A glutamate on a short helical stretch is the most distinctive residue of this site on a bacterial thioesterase-like protein. The starting antibody Fv surrounds it with aromatic side chains from both chains, and also reaches a nearby arginine, a tryptophan and several other acidic residues.

Target sequence: MSAGIAAPFDAYRDRVRAEWIDHNGHMNMGYYLVVFDWATDEFWRWIGLDDAHRRARRVTTFCLEAHVTYHREVREGDPLRFRTRLLAHDEKRVHFFHEMVHAEQAYLAATNEVLSLHVSQETRRGAPMAPEVLARLARIQAAHDALPRPAQVGRTMGLGAGPTTR

Starting Fv: VH: EVQLQESGPSLVKPSQTLSLTCSVTGDSITKNFWNWIRKFPGNKLEYMGYISYNGKTNYNPSLKSRISITRDTSKNQYYLQLNSVTTEDTATYYCARWNMLPMFDYWGQGTTLTVSS VL: DVLMTQTPLSLPVSLGDQASISCRSSQSYGESAPRLHLEWYLQKPGQSPKLLIYKASSLFSGVPDRFSGSGSGTDFTLKISRVEAEDLGVYYCFQSYERSYTFGAGTKLELK

A model of the two together, with the target as the first chain:
């Protein structure tokens, strides 16, 4: 039943805003994380973990780990397209991967690999996601398992021999 | 406890330059974005522009020929200058902090400025 | 310029009523980005504007949960489940998706 599920999820679009650019004309490194967090919010909404659900169930999500790679700069006004794929999940955790892509020139600007935990606001501890969310994650997982594994996933930092992609 | 306070004249004649000061306490103007917003008679709000943490300005295009926003980091103040005012510039002027997320989380109390002969 | 049309401009209520205020953008961007750059502010009589909702649906710290926001694309809504006296004033939507950044014309929430 993966028919009609976007693979990857690609509904979030934005433009590089004046506020994101430092006076050297480069996108501020911290703003990459802010914008990727917005891509995460859109992904949560898409899987059924929107603000209404969170309030009704008294739940939230915590980011446990985020790993960003920077490939090619973007400039003020550049159109951006985000692609998000589900890498893995269990009852409480979601492992996913974002790509920030220049929407017209089609180059990869940056990536963000994320591990998140579903949390009960009442206990402040990890808690299973609702059955309807888990069912949707299972369908998404089946559709996204067909995608090639991104080269950036699981990469460790180091002074290895491989240069970054341009 | 971030606080913003507008100051300046309450009356300006047409064709003159409007000049206002925003004094900031509880935060440094070398962080975040520092805005001017005005409310016309009839409750319409107009976004005017900002000066950012690094001194970059961004202005409402409709005001671009007349507006200047500057700052003095040693006084922790930023300033609005609006040239060639008309009676249509009569408004309550607010300064406001736009944080890095962004949202207007702190506002001054506003200062009413009248343009009349 | 993006025009933000608010309806109604005046909303008379009794305390305890449900209230709903609409904000519509003159341009459709079809994407999630307009939602992420949409906020709601309340200006009570004699006070400065105060933030209620950011990213269209996220409540700012200290805002009661009787407030909610929704919408995407061009159409956004603020709702109050049970109006209290402290909720009276003028509500504004604000977009910072497109230059020039713009407020809606305001909706005055007032007692009948």
């Amino acid at each position: 039943m993966s028919a009609g599920i976007a693979a990857p999820f690609d509904a979030y679009r934005d433009r590089v805003r004046a506020e994101w650019i430092d006076h050297n004309g480069h996108m501020n490194m911290g703003y990459y994380l802010v914008v990727f967090d917005w891509a995460t919010d859109e992904f949560w909404r898409w899987i059924g973990l929107d603000d209404a659900h969170r309030r009704a169930r008294r739940v939230t999500t915590f980011c446990l780990e985020a790993h960003v790679t920077y490939h090619r700069e973007v400039r003020e006004g550049d159109p951006l397209r985000f692609r998000t794929r589900l890498l893995a999940h269990d009852e409480k955790r979601v492992h996913f991967f974002h790509e920030m892509v220049h929407a017209e020139q089609a180059y990869l600007a940056a990536t963000n690999e994320v591990l998140s935990l579903h949390v009960s606001q009442e206990t402040r501890r990890g808690a299973p996601m609702a059955p309807e969310v888990l069912a949707r994650l299972a369908r998404i997982q089946a559709a996204h398992d067909a995608l090639p594994r991104p080269a950036q996933v699981g990469r460790t930092m180091g002074l290895g021999a491989g240069p970054t992609t341009r | 406890e971030v606080q913003l306070q507008e100051s300046g004249p309450s009356l300006v004649k047409p064709s003159q330059t409007l000049s206002l000061t925003c004094s900031v306490t509880g935060d440094s103007i070398t962080k975040n974005f520092w805005n001017w917003i005005r409310k016309f008679p009839g409750n319409k709000l107009e976004y005017m522009g900002y000066i950012s943490y690094n001194g970059k300005t961004n202005y409402n295009p409709s005001l671009k020929s007349r507006i200047s926003i500057t700052r003095d980091t040693s006084k922790n103040q930023y300033y609005l200058q609006l040239n060639s005012v008309t009676t249509e510039d009569t408004a309550t002027y607010y300064c406001a902090r736009w944080n890095m997320l962004p949202m207007f989380d702190y506002w001054g109390q506003g200062t009413t400025l009248t343009v009349s002969s | 310029d993006v025009l933000m049309t608010q309806t109604p401009l005046s909303l008379p209520v009794s305390l305890g009523d449900q209230a709903s205020i609409s904000c519509r953008s003159s341009q459709s961007y079809g994407e999630s980005a307009p939602r992420l750059h949409l906020e709601w502010y309340l200006q009570k009589p004699g006070q400065s504007p105060k933030l209620l909702i950011y990213k269209a649906s996220s409540l700012f710290s200290g805002v009661p949960d009787r407030f909610s926001g929704s919408g995407s694309g061009t159409d956004f809504t603020l709702k109050i489940s049970r109006v209290e006296a402290e909720d009276l004033g003028v509500y504004y939507c604000f977009q910072s998706y497109e230059r020039s950044y713009t407020f809606g014309a305001g909706t005055k929430l007032e007692l009948k």

Numbering runs sequentially along each chain rather than following an antibody scheme. All structures and binding effects here are computed, not measured, and may be mistaken. Each variant is compared with the parent sequence, the best design up to that point.

The glutamate is target Glu19. Heavy-chain Phe33 and Trp98 pack against it, while heavy-chain Tyr50 and Asn58 and light-chain Tyr101 hydrogen-bond to it. Light-chain Arg35 and Lys55 form salt bridges with target Glu42 and Asp41, respectively.

## Variant 1: a hydroxyl in CDR-H1

Heavy-chain Phe33Tyr lowers predicted affinity. The tyrosine still packs against target Glu19 and adds hydrogen bonds to that residue's backbone and to target Tyr31. These contacts do not explain the decline, though a hydroxyl must shed water to enter an interface, and new bonds may not repay that cost. The parent sequence stays.

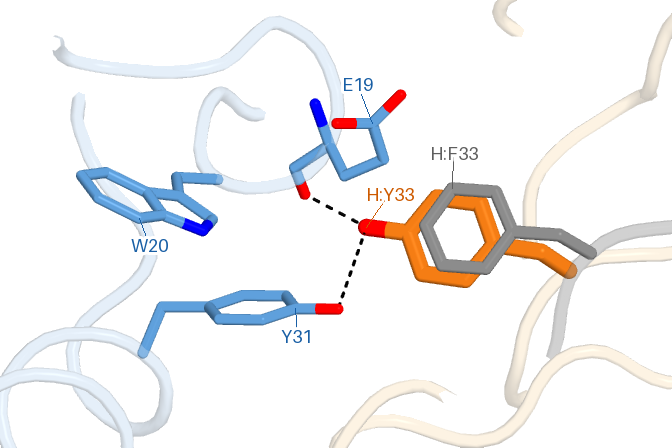
Heavy-chain Phe33Tyr beside target Glu19, Trp20 and Tyr31, with the old side chain gray, the new one orange and target residues blue. Dashes in these pictures mark polar contacts in a single prediction; the text follows the consensus of the predictions, so the two can differ.

## Variant 2: CDR-L1 and CDR-L3

With light-chain Leu36Asn, His37Tyr and Tyr97Phe, predicted affinity rises. Asn36 hydrogen-bonds to target Tyr12, where leucine only packed, and stays against target Trp38. Tyr37 gives up histidine's bond to target Arg17, but keeps the one to target Asp14 and packs against Asp14, Arg17 and Trp38. Phe97 loses a backbone hydrogen bond to Arg17 and only grazes it.

Elsewhere, light-chain Tyr101 gains a bond to Arg17 and light-chain Arg99 pairs with target Glu76, while heavy-chain Met100 and light-chain Ser58 lose hydrogen bonds. No single substitution can take the credit, and all three enter the parent sequence.

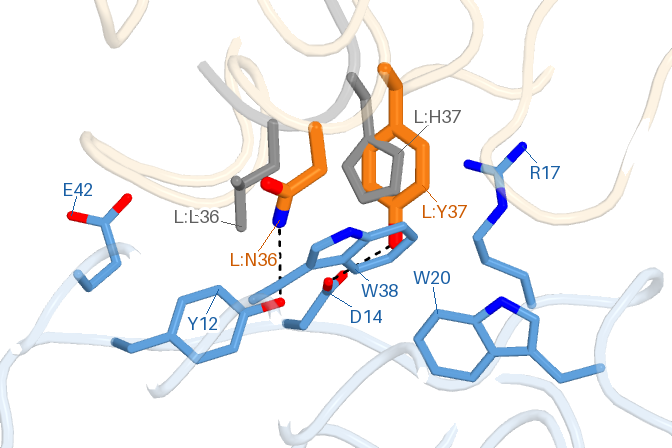
Light-chain His37Tyr and Leu36Asn among target Tyr12, Asp14, Arg17 and Trp38.

## Variant 3: two arginines and a tyrosine

Combining heavy-chain Tyr50Arg and Trp98Tyr with light-chain Ser32Arg sends predicted affinity sharply down. In the parent sequence, Tyr50 and Trp98 contact target Glu19, and Ser32 lies against target Glu42. Arginines near glutamates look attractive, but the variant has no reliable modelled placement, so its contacts cannot be interpreted. It is dropped.

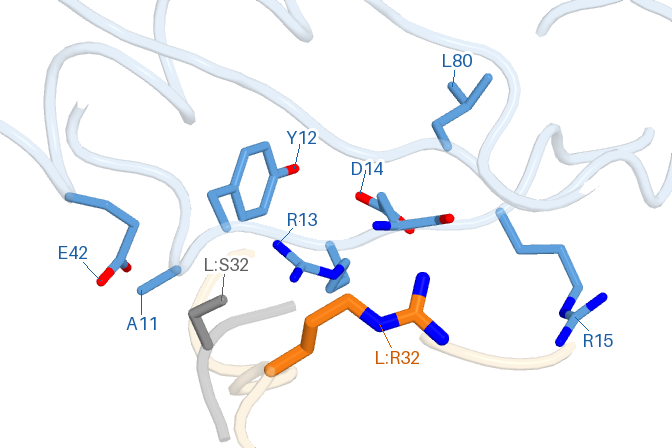
Light-chain Ser32Arg, overlaid on the earlier pose, near target Tyr12, Arg13, Asp14 and Glu42.

## Variant 4: light-chain positions 35 and 101

Light-chain Arg35Trp with Tyr101Ser is expected to be a much weaker binder. The pair removes both the charge that engages target Glu42 and the tyrosine that bonds to target Arg17 and Glu19. Either loss could matter, but the predicted arrangement is too uncertain to say more. Neither substitution is kept.

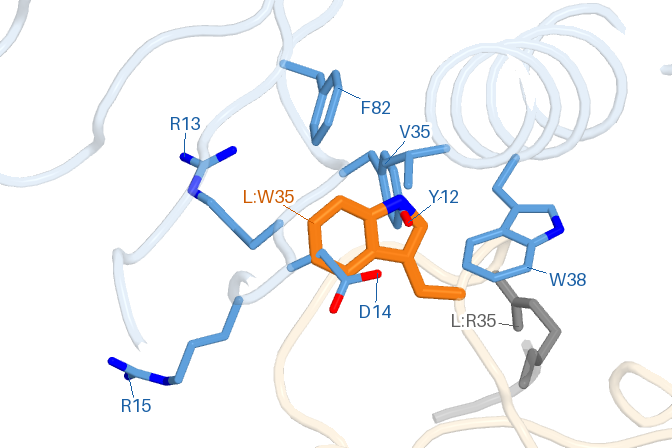
Light-chain Arg35Trp, superimposed on the earlier pose, near target Tyr12, Asp14 and Trp38.

## Variant 5: CDR-H1 and CDR-H3

The modelled interface deteriorates with heavy-chain Phe33Val, Trp98Lys and Pro102Leu. Val33 still touches target Glu19, and Leu102 reaches it while keeping proline's contact with target Trp38. Lys98 loses tryptophan's packing and finds no lasting partner, despite the nearby acid. Heavy-chain Tyr50 also loses its bond to Glu19, and new backbone bonds from heavy-chain Tyr53 and Asn54 apparently do not compensate. The parent sequence stands.

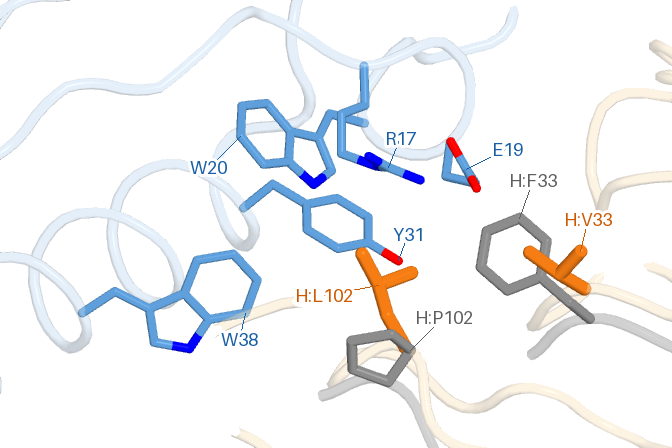
Heavy-chain Pro102Leu and Phe33Val near target Glu19, Trp20, Tyr31 and Trp38.

## Variant 6: aliphatic side chains for rings

Predicted affinity is much lower with heavy-chain Phe33Leu and light-chain Tyr101Val. Leu33 keeps contact with target Glu19, but Val101 cannot supply tyrosine's hydrogen bonds to target Arg17 and Glu19. Heavy-chain Tyr50 and Trp98 also come away from Glu19, suggesting that the aromatic cluster loosens as a whole. Both substitutions are discarded.

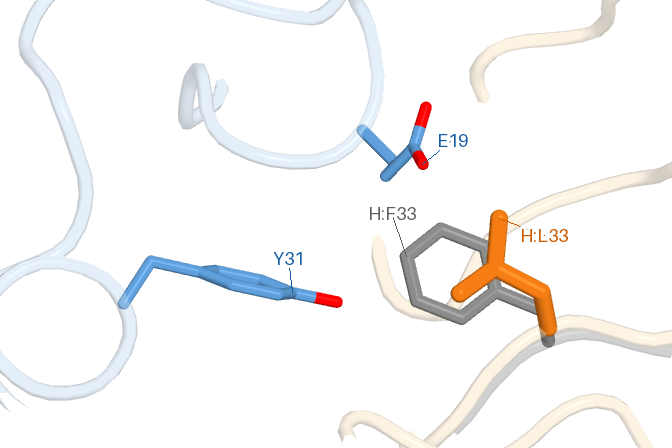
Heavy-chain Phe33Leu beside target Glu19 and Tyr31.

## Variant 7: alanine in CDR-H1

Heavy-chain Phe33Ala alone causes a large fall in predicted affinity. Alanine no longer reaches target Glu19, and heavy-chain Tyr50 and Trp98 stop packing there too. The phenyl ring therefore probably supports its neighbours as well as making its own contact. Phe33 remains.

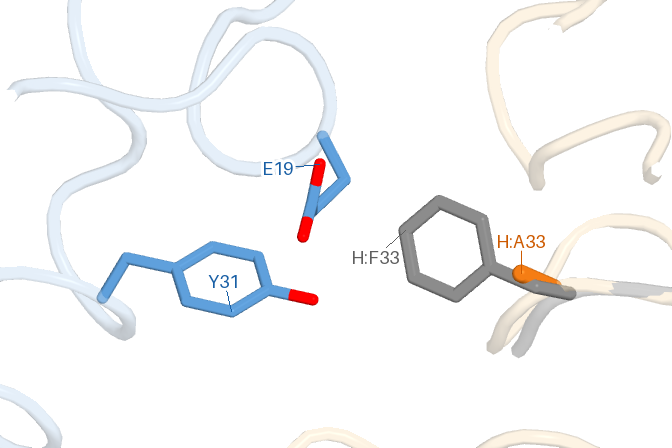
Heavy-chain Phe33Ala with target Glu19 and Tyr31.

## Variant 8: serine in CDR-H3

Heavy-chain Trp98Ser leaves predicted affinity about the same. Packing from this position on target Glu19 disappears, along with some other contacts, including heavy-chain Tyr50's hydrogen bond. Meanwhile, heavy-chain Tyr53 bonds to target Asn28, and heavy-chain Lys56 to the backbone of target Ala18 and Ile21. These gains may offset the losses, so a large contacting residue need not be essential. The parent sequence is unchanged.

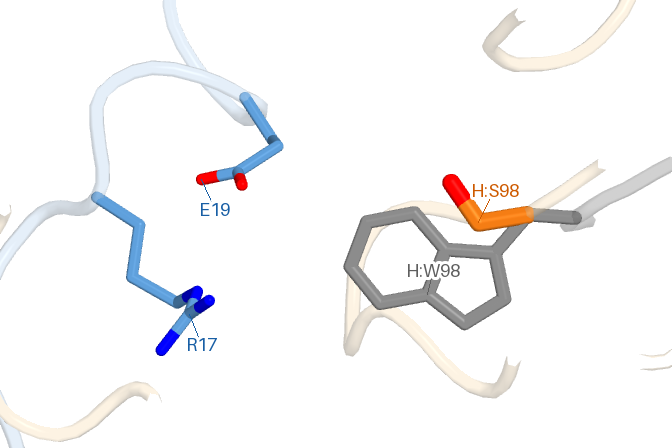
Heavy-chain Trp98Ser near target Arg17 and Glu19.

## Variant 9: CDR-H3 and CDR-L1

Pairing heavy-chain Met100Ser with light-chain Arg35Tyr makes the modelled interface deteriorate greatly. Serine scarcely reaches target Tyr31, where methionine packed. Tyr35 hydrogen-bonds to target Glu42 and Arg45 and removes the like-charge encounter with Arg45, but sacrifices the salt bridge to Glu42. Heavy-chain Tyr50 loses its bond to target Glu19 as well. Lost packing, lost charge pairing or both may be responsible, and the variant is set aside.

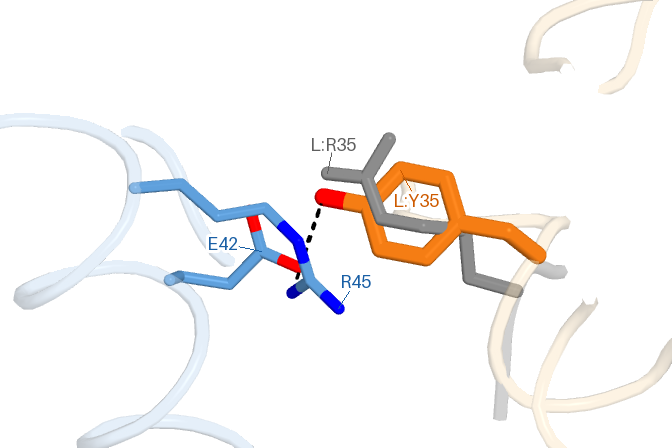
Light-chain Arg35Tyr facing target Glu42 and Arg45.

## Variant 10: methionine in CDR-H3

Predicted affinity is higher with heavy-chain Pro102Met. Proline packed only against target Trp38, whereas methionine also reaches target Arg17, Glu19 and Trp20. Heavy-chain Met100 regains its backbone bond to target Tyr31, and heavy-chain Leu101 settles against target Val34. A long, flexible side chain plausibly fills this space better, and removing proline may let the loop adjust. Met102 joins the parent sequence.

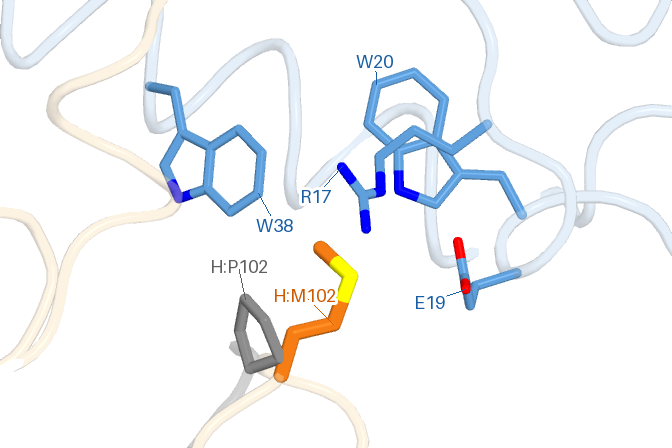
Heavy-chain Pro102Met among target Arg17, Glu19, Trp20 and Trp38.

## Variant 11: proline in CDR-H2

With heavy-chain Lys56Pro, predicted affinity is essentially unchanged. The lysine has no persistent target contact in the current parent sequence, and proline makes none either, which probably explains the tolerance. Lys56 is retained.

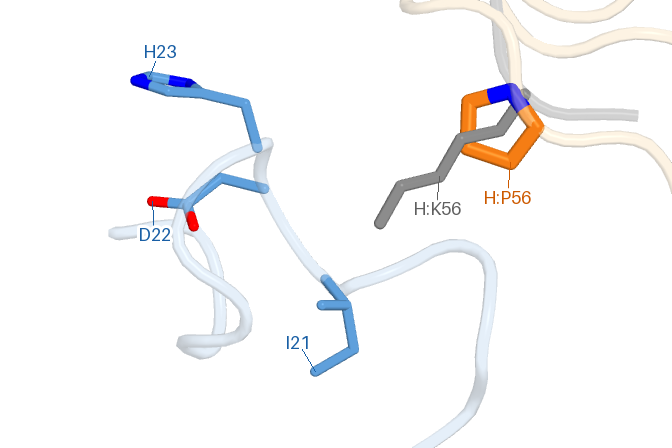
Heavy-chain Lys56Pro near target Ile21, Asp22 and His23.

## Variant 12: CDR-H2 and CDR-L1

Heavy-chain Asn58Tyr plus light-chain Tyr37Phe is expected to be a far weaker binder. Asn58 only brushed target Glu19, and Tyr58 makes no stable contact. Phe37 packs against target Arg17, Trp20 and Trp38 but lacks the hydroxyl that bonded to target Asp14. Light-chain Tyr101 also loses its bond to Arg17. The missing hydroxyl is a likely contributor, although the heavy-chain substitution may share the blame. Neither is adopted.

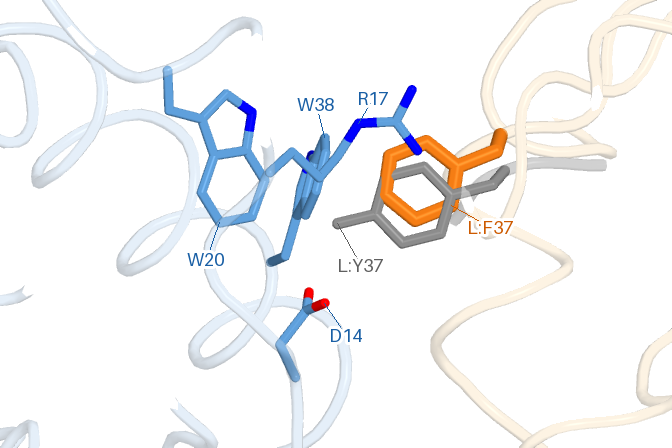
Light-chain Tyr37Phe among target Asp14, Arg17, Trp20 and Trp38.

## Variant 13: branched side chains and a tyrosine

Predicted affinity falls with heavy-chain Tyr53Ile and Trp98Val together with light-chain Phe97Tyr. Tyr97 recovers its backbone bond to target Arg17. However, Ile53 loses tyrosine's faint contacts with target Glu19 and Ile21, Val98 fails to reach Glu19, and heavy-chain Tyr50's bond to it disappears. Since Trp98Ser was tolerated in an earlier parent sequence, losing the tryptophan may not be the whole explanation. The variant is not carried forward.

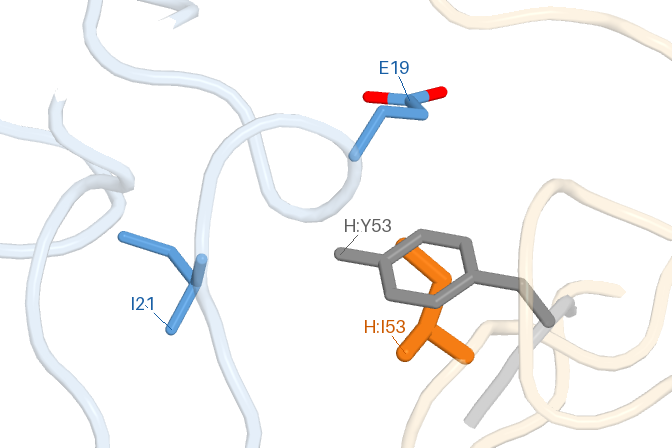
Heavy-chain Tyr53Ile near target Glu19 and Ile21.

## Variant 14: asparagine in CDR-L1

On its own, light-chain Tyr37Asn gives lower predicted affinity. Asparagine hydrogen-bonds to target Arg17 and still touches target Trp38, but loses the bond to target Asp14 and the packing on Asp14 and Arg17. Together with the phenylalanine variant, this suggests that the position benefits from both a ring and a polar group that reaches Asp14. Tyr37 stays.

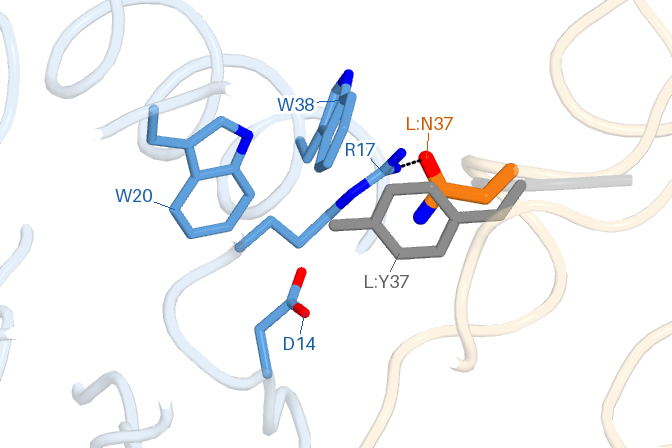
Light-chain Tyr37Asn with target Asp14, Arg17, Trp20 and Trp38.

## Variant 15: two positions in CDR-L3

Light-chain Arg99Phe and Tyr101Gln reduce predicted affinity steeply. Position 99 merely trades a marginal contact with target Ala18 for one with target Arg15. Gln101, though polar, reproduces neither of tyrosine's bonds to target Arg17 and Glu19. That seems the likelier cause, but the pair does not isolate it. The parent sequence holds.

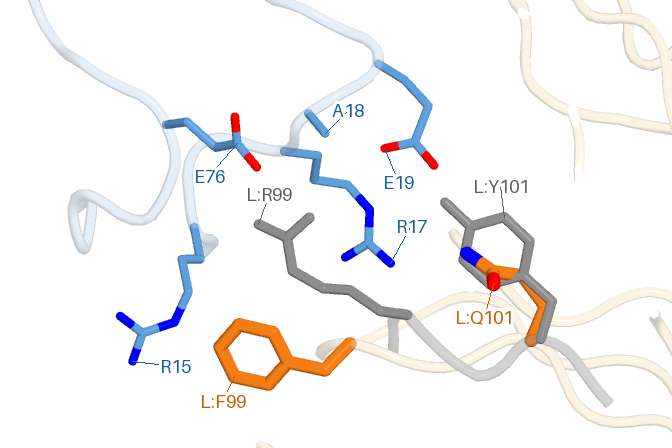
Light-chain Tyr101Gln and Arg99Phe near target Arg15, Arg17, Ala18 and Glu19.

## Variant 16: alanine in CDR-L2

Light-chain Ser57Ala makes little difference to predicted affinity. Alanine keeps the packing against target Asp51 but loses the hydrogen bond, which may be worth little if water can replace it. Ser57 is left in place.

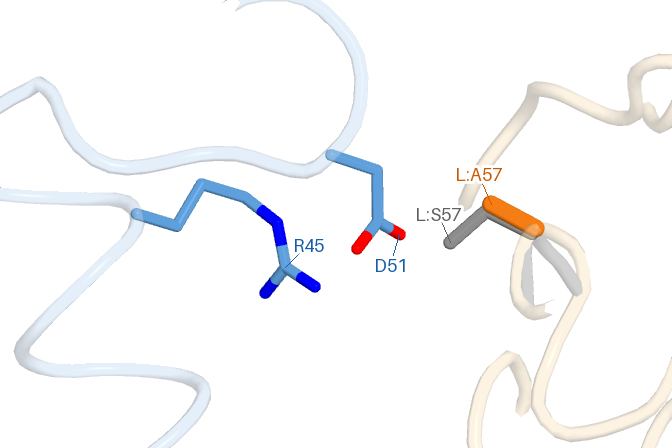
Light-chain Ser57Ala beside target Arg45 and Asp51.

## Variant 17: heavy-chain 54 and light-chain 38

The modelled interface improves with heavy-chain Asn54Ala and light-chain Leu38Phe. Asn54 lightly touched target Ile21, Asp22 and His23, and alanine grazes only His23. Neither residue at light-chain position 38 makes a sustained target contact. The contacts do not explain the gain, which might arise indirectly through loop shape. Both substitutions are kept.

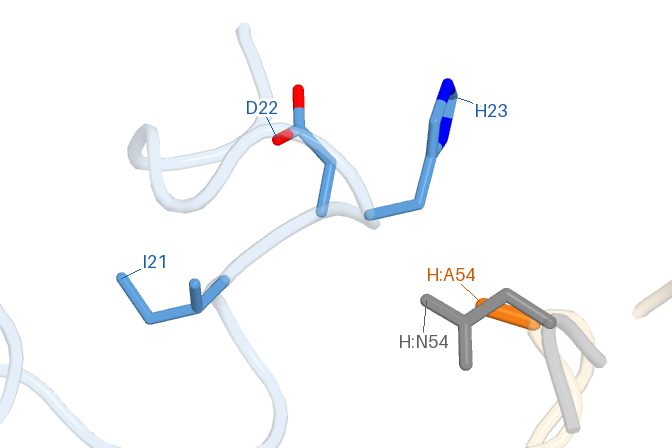
Heavy-chain Asn54Ala near target Ile21, Asp22 and His23.

## What the predictions favor

Variant 17 is the best design overall, with a confidently modelled interface and much higher predicted affinity than the starting Fv. It carries heavy-chain Asn54Ala and Pro102Met, and light-chain Leu36Asn, His37Tyr, Leu38Phe and Tyr97Phe.

Final Fv: VH: EVQLQESGPSLVKPSQTLSLTCSVTGDSITKNFWNWIRKFPGNKLEYMGYISYAGKTNYNPSLKSRISITRDTSKNQYYLQLNSVTTEDTATYYCARWNMLMMFDYWGQGTTLTVSS VL: DVLMTQTPLSLPVSLGDQASISCRSSQSYGESAPRNYFEWYLQKPGQSPKLLIYKASSLFSGVPDRFSGSGSGTDFTLKISRVEAEDLGVYYCFQSFERSYTFGAGTKLELK

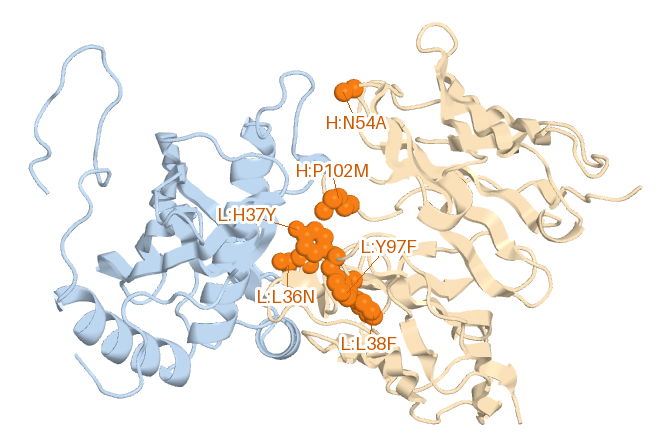
The final complex, with the target pale blue, the binder pale orange and side chains that differ from the start as orange spheres.

Around target Glu19, the predictions favor a plain phenyl ring at heavy-chain 33 and methionine rather than proline at heavy-chain 102, which still packs on Glu19 in the final model. Tyrosines supply the hydrogen bonds: heavy-chain Tyr50 to Glu19, light-chain Tyr101 to target Arg17 and Glu19, and light-chain Tyr37 to target Asp14, with its ring against Arg17 and Trp38.

They also favor keeping light-chain Arg35 opposite target Glu42 and heavy-chain Met100 against target Tyr31. As with Tyr50 and Tyr101, that evidence comes only from combined substitutions. Light-chain Lys55 pairs with target Asp41 but is never varied. Heavy-chain 56 and 98 and light-chain 57 each tolerate the single substitution tried.

The predictions argue against shrinking or hydroxylating heavy-chain Phe33, stripping the ring or hydroxyl from light-chain Tyr37 or Tyr101, and assuming that a positive charge will help simply because an acid is nearby.